Q: The target is a DUF4351 domain-containing protein from Nostocaceae: MTTIILYKFSTLSREEIEAMLGLISEEPRAIREAREQEARSLILRQLNRRVGTIDDELQRQIQALSLEQVEALGEALLDFAAIADLEAWLQT

The starting nanobody, numbered sequentially, is: QVQLVETGGGLVQTGGSLRLSCKASGRTSPFHIMGWFRQAPGKERDFVAKIGAVKGKTTYADSVKGRFTISRDNASNMVYLLMNNLKPEDTAVYYCAAVFFTPGTGLRPEDYSYWGQGTQVTVSS

All structures and binding outcomes here are computed predictions, and none has been measured.

In the first trial, does Lys57Tyr in CDR2 compromise recognition of the target?

A: Yes, predicted recognition suffers badly. Lys57 rests against the target's last residue, Thr92. With tyrosine, the complex has no reliable predicted arrangement, so there are no new contacts to compare. The bulky ring may fit poorly there.

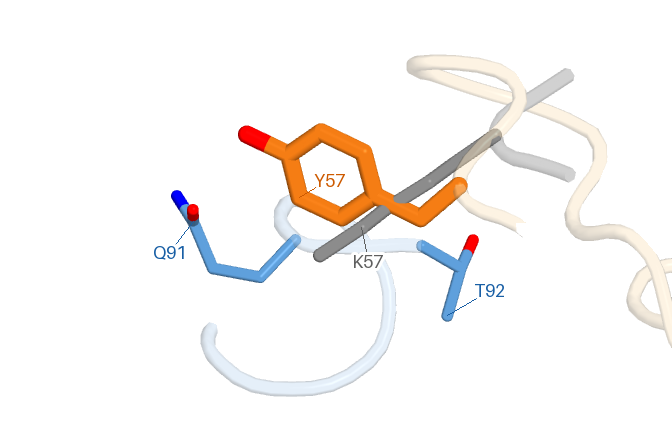
Lys57Tyr with target Gln91 and Thr92, showing the old side chain in gray, the new one in orange and target residues in blue. Dashes in these pictures mark polar contacts in a single prediction; the text counts only contacts that most of the models share.

Q: Would the starting binder bind better or worse after Ala53Ile in CDR2?

A: Better, by prediction. Alanine only grazes target Gln69 and Thr92. Isoleucine nestles against target Gln69, Ala72 and Trp89 and makes a backbone hydrogen bond to Gln69, while binder Ala75 gains contact with target Glu68. The larger hydrophobic side chain probably fills space that alanine leaves empty. This becomes the best design so far.

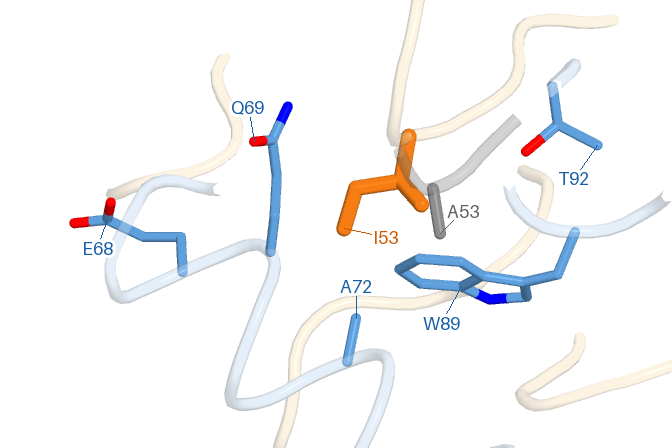
Ala53Ile with target Glu68, Gln69, Ala72, Trp89 and Thr92.

Q: Would adding Lys57Gln help or hurt the interaction?

A: Neither, really, in the prediction. Glutamine, like lysine in this design, lies against target Thr92 and shares a backbone hydrogen bond with it. The positive charge seems dispensable, but with no gain, Lys57 stays.

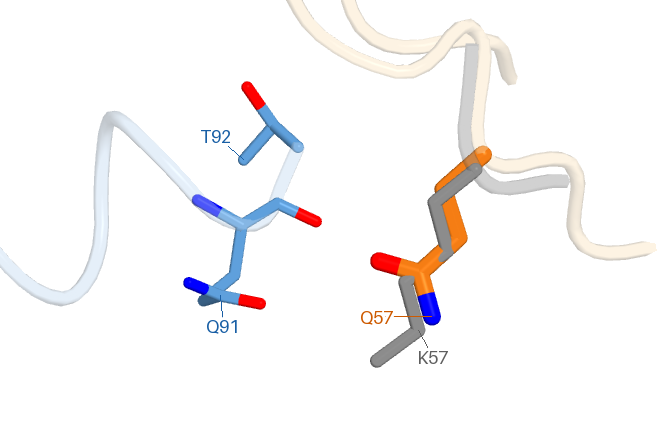
Lys57Gln with target Gln91 and Thr92.

Q: What's the binding outcome of Phe101Ile in CDR3?

A: A predicted reduction. Phenylalanine spans target Ala76, Asp79, Phe80 and Asp85, whereas isoleucine reaches only Asp79 and Phe80. Binder Pro30 also loses target Ala72. Hydrophobicity alone apparently cannot replace the broad, flat ring.

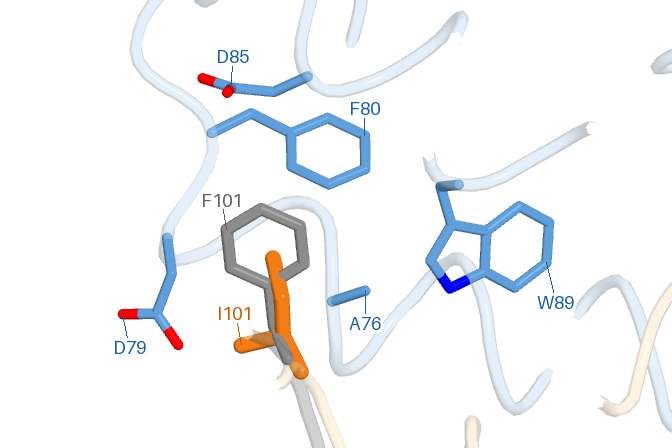
Phe101Ile with target Ala76, Asp79, Phe80, Asp85 and Trp89.

Q: What does Ser29Arg in CDR1 do to the strength of the complex?

A: Nothing notable is predicted. Arginine still touches target Glu75 but lacks serine's hydrogen bond to it, and binder Pro30 slips off target Ala72. Despite the opposite charges, no salt bridge appears. Ser29 stays.

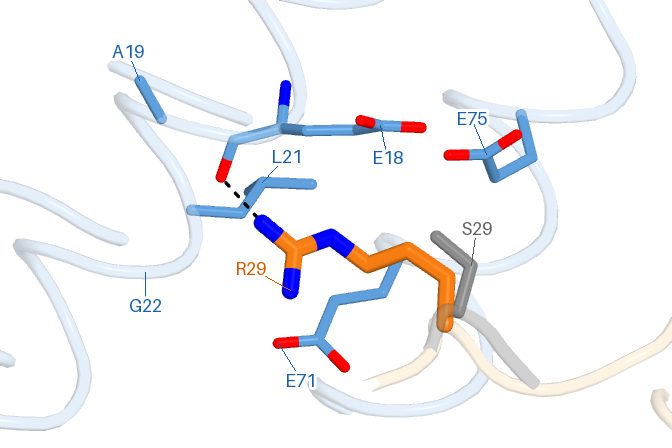
Ser29Arg with target residues including Glu71 and Glu75.

Q: Does Gly52Leu in CDR2 compromise recognition?

A: Yes, modelled recognition falls sharply. Leucine presses on target Thr92, which glycine only brushes. Binder Ile53 gains contact with target Glu68, binder Arg72 forms a salt bridge to that glutamate, and binder Phe101 reaches target Trp89. However, the hydrogen bonds from binder Val54 to target Gln69 and binder Lys55 to target Gln91 disappear, and binder His32 leaves Thr92. The added bulk probably shifts the loop, and the new contacts do not compensate.

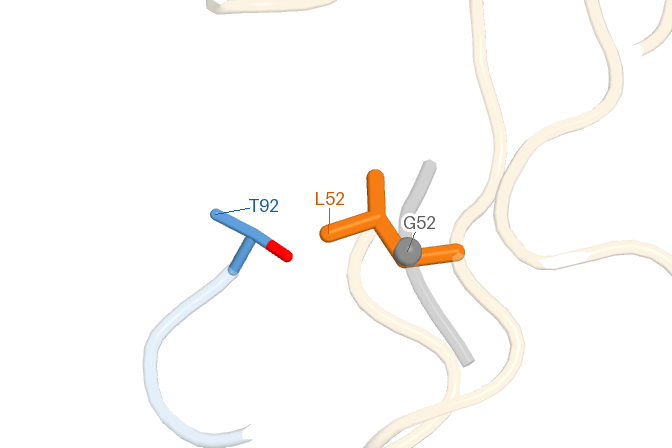
Gly52Leu with target Thr92.

Q: Would binding be better or worse after Phe100Val in CDR3?

A: Neither, it is expected to be similar. Both side chains lean on target Glu75. Binder Arg27 gains a salt bridge to Glu75 and binder Ser29 moves from there to target Glu71, while binder Pro30 loses Glu71 and binder Ile53 loses target Ala72. These changes may cancel out, and the swap is not kept.

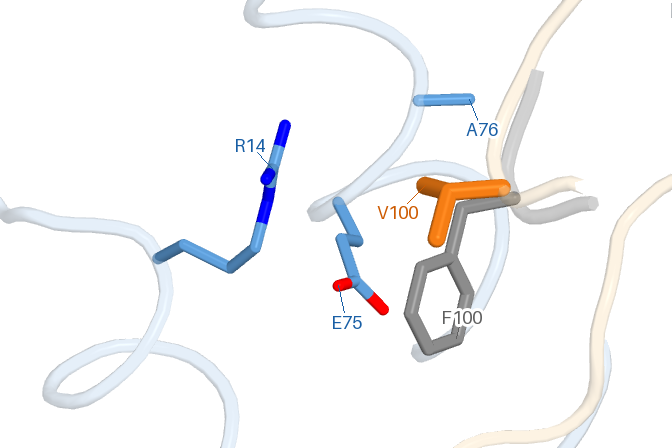
Phe100Val with target Arg14, Glu75 and Ala76.

Q: Would Phe101Asn help or hurt?

A: Hurt, according to the prediction. Asparagine retains target Ala76 but gives up Asp79, Phe80 and Asp85, and binder Pro30 loses target Ala72. A small polar side chain seems unable to cover this patch.

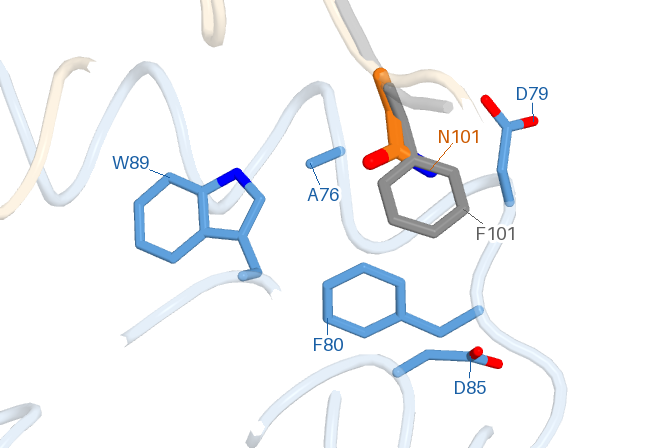
Phe101Asn with target Ala76, Asp79, Phe80, Asp85 and Trp89.

Q: What's the outcome of the trial with Pro30Phe in CDR1?

A: A reduction in computed binding. Phenylalanine meets the same target residues as proline: Glu68, Glu71 and Ala72. Elsewhere, binder Ser29 no longer rests on target Glu75, nor binder Ala75 on Glu68. Proline restricts the backbone, which may hold the loop in a shape that suits this helix.

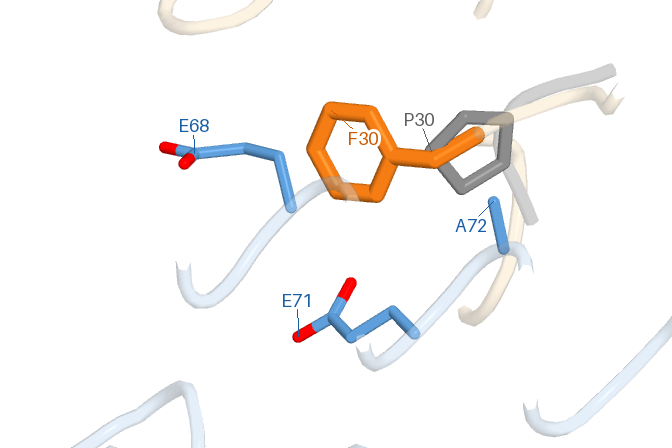
Pro30Phe with target Glu68, Glu71 and Ala72.

Q: What does Gly56Asp in CDR2 do to the strength of the complex?

A: Nothing notable, as modelled. Glycine's backbone hydrogen bond with target Thr92 gives way to a glancing contact, suggesting that this bond is not essential. Gly56 stays.

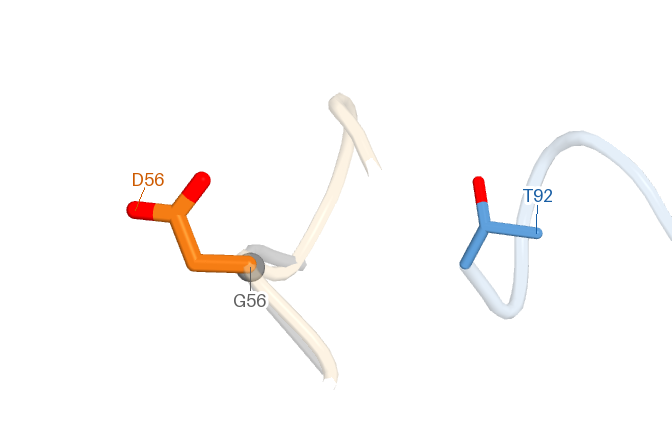
Gly56Asp with target Thr92.

Q: Does Phe100Ala compromise recognition?

A: No, predicted recognition is essentially unaffected. Alanine gives up target Glu75 and only skims target Ala76. Binder Ile53 loses target Ala72, and binder Asn74 and Ala75 lose target Glu68. The ring at position 100 apparently contributes little, though it remains in the design.

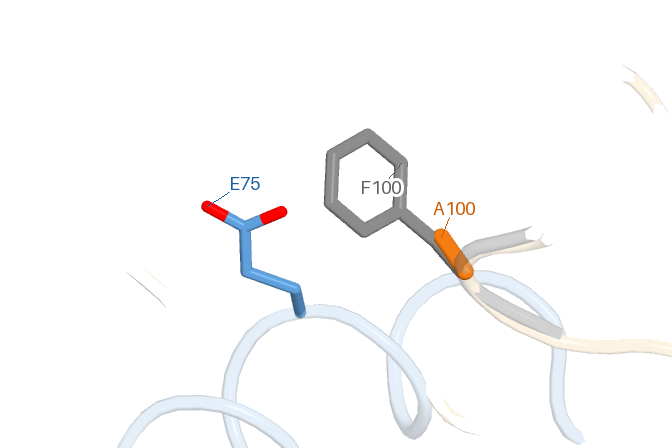
Phe100Ala with target Glu75.

Q: Would the binder bind better or worse after Pro30Leu?

A: Much worse, the prediction suggests. Leucine keeps target Glu68 and Ala72 but misses Glu71, and binder Ala75 parts from Glu68. Those losses hardly explain so large a drop, so proline's rigidity may again matter.

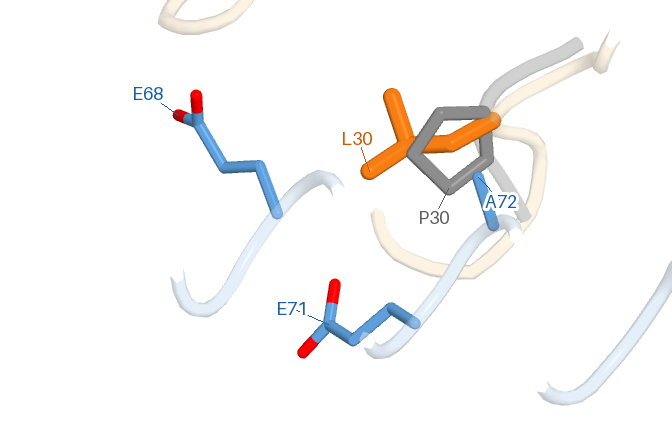
Pro30Leu with target Glu68, Glu71 and Ala72.

Q: Would Ser29His help or hurt the interaction?

A: Neither, really, as computed. Histidine stays against target Glu75 without serine's hydrogen bond. As with arginine, losing that bond seems to cost little, and the swap is left out.

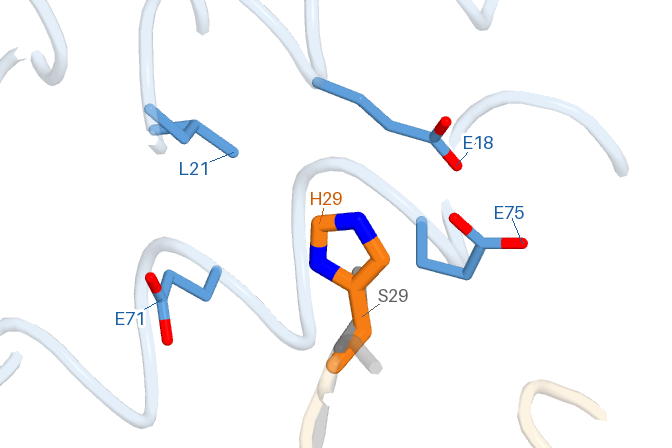
Ser29His with target Glu18, Leu21, Glu71 and Glu75.

Q: What's the binding outcome of His32Asn in CDR1?

A: A predicted improvement. Histidine sits against target Trp89 and Thr92, and asparagine keeps both contacts while forming hydrogen bonds to both. Its compact amide can donate and accept such bonds and probably lines up better with the target's end. Binder Lys57 loses its backbone bond with Thr92 and binder Ala75 leaves target Glu68, apparently a smaller cost. His32Asn joins Ala53Ile in the best design so far.

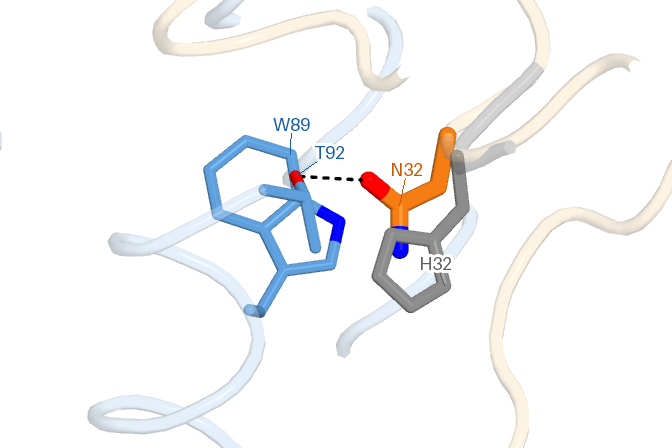
His32Asn with target Trp89 and Thr92.

Q: What does Phe101Arg do to the strength of that complex?

A: It is predicted to weaken it. Arginine touches only target Asp79, giving up Ala76, Phe80 and Asp85, and binder Lys57 comes away from target Thr92. No salt bridge forms with either aspartate, so this patch seems to reward coverage more than opposite charge.

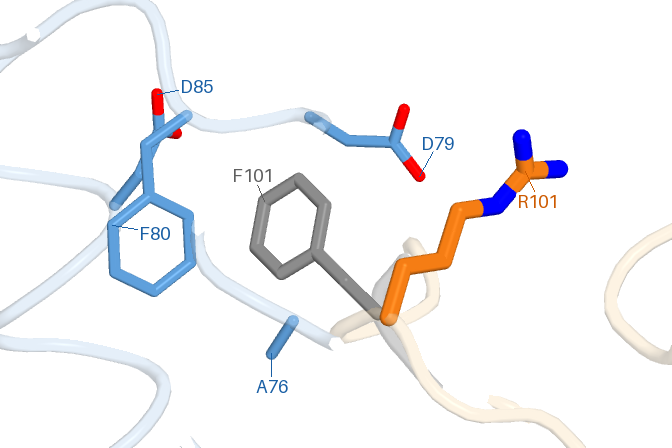
Phe101Arg with target Ala76, Asp79, Phe80 and Asp85.

Q: Does Gly56Ser compromise recognition?

A: No, modelled recognition is about the same. Serine preserves glycine's hydrogen bond with target Thr92, which runs between backbones and needs no side chain. Gly56 is retained.

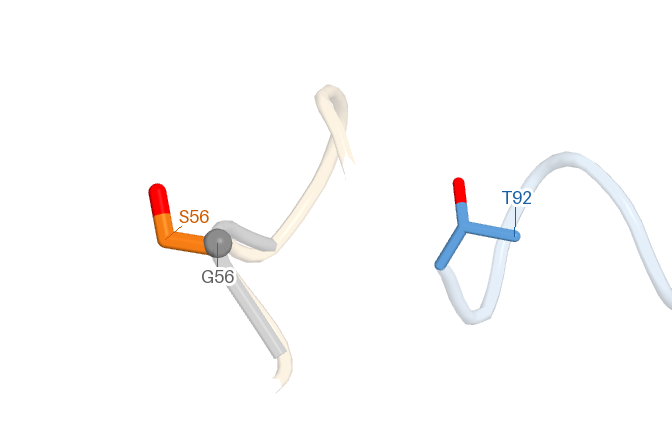
Gly56Ser with target Thr92.

Q: Would binding be better or worse after Arg27Tyr in CDR1?

A: Neither, it is predicted to be similar. Arginine only just reaches target Gly22, and tyrosine makes no lasting contact. The position appears peripheral, and Arg27 stays.

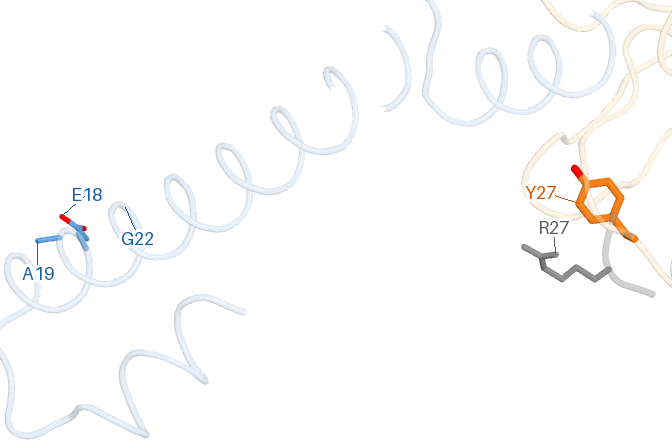
Arg27Tyr with target Glu18, Ala19 and Gly22.

Q: Would Phe100Lys help or hurt?

A: Neither is expected. Lysine keeps the contact with target Glu75 and adds a salt bridge, but binder Ser29 no longer rests on Glu75 and binder Ile53 loses target Ala72. Those losses, or the cost of pulling water away from the charges, may offset the bridge. The swap is not carried forward.

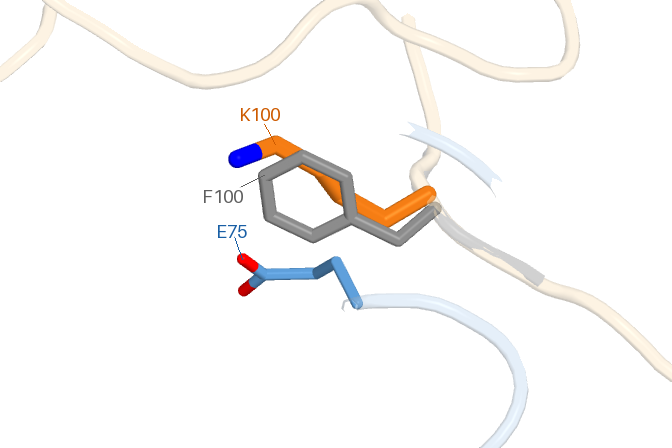
Phe100Lys with target Glu75.

Q: What's the outcome of the trial with Tyr114Asn in CDR3?

A: No meaningful shift in predicted binding. Neither residue makes sustained contact with the target, which probably explains it. Tyr114 stays.

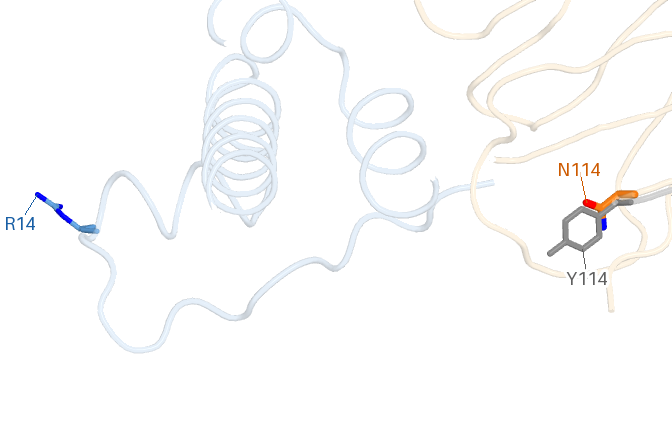
Tyr114Asn with target Arg14.

Q: Which design is best overall?

A: Ala53Ile + His32Asn, which has a confidently modelled interface and is predicted to bind far better than the starting nanobody.

Its sequence is: QVQLVETGGGLVQTGGSLRLSCKASGRTSPFNIMGWFRQAPGKERDFVAKIGIVKGKTTYADSVKGRFTISRDNASNMVYLLMNNLKPEDTAVYYCAAVFFTPGTGLRPEDYSYWGQGTQVTVSS

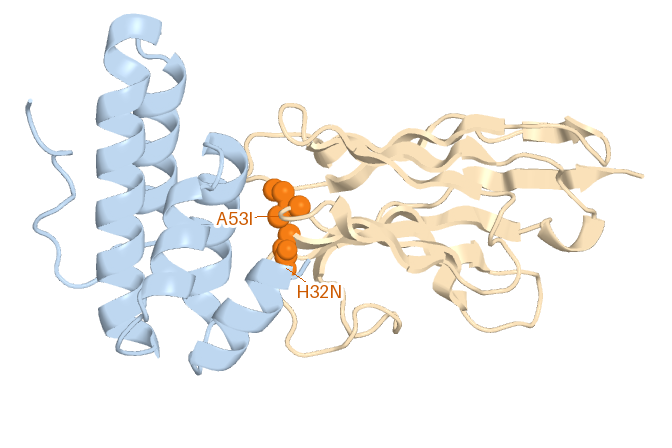
The whole final complex, with the target in pale blue, the binder in pale orange and the Ala53Ile + His32Asn side chains as orange spheres.

Q: What does this target want from a binder?

A: The predictions favor a hydrophobic side chain like isoleucine at binder position 53, against target Gln69 and Ala72, and a compact hydrogen-bonding asparagine at 32, against target Trp89 and Thr92. They favor keeping binder Phe101, whose ring covers target Ala76, Asp79, Phe80 and Asp85, and the rigid binder Pro30 beside target Glu68 and Glu71. In CDR2, binder residues 53 to 56 supply hydrogen bonds, largely through the backbone, to target Gln69, Gln91 and Thr92, an arrangement that the tiny binder Gly52 probably permits.

They argue against leucine at binder position 52, tyrosine at 57, leucine or phenylalanine at 30, and isoleucine, asparagine or arginine at 101. Binder positions 27, 29, 56, 100 and 114 tolerate the swaps tried without benefiting. Although this face of the target is acidic, adding positive charge at 29, 100 or 101 brings no predicted gain, and close fit and well-placed hydrogen bonds appear to matter more.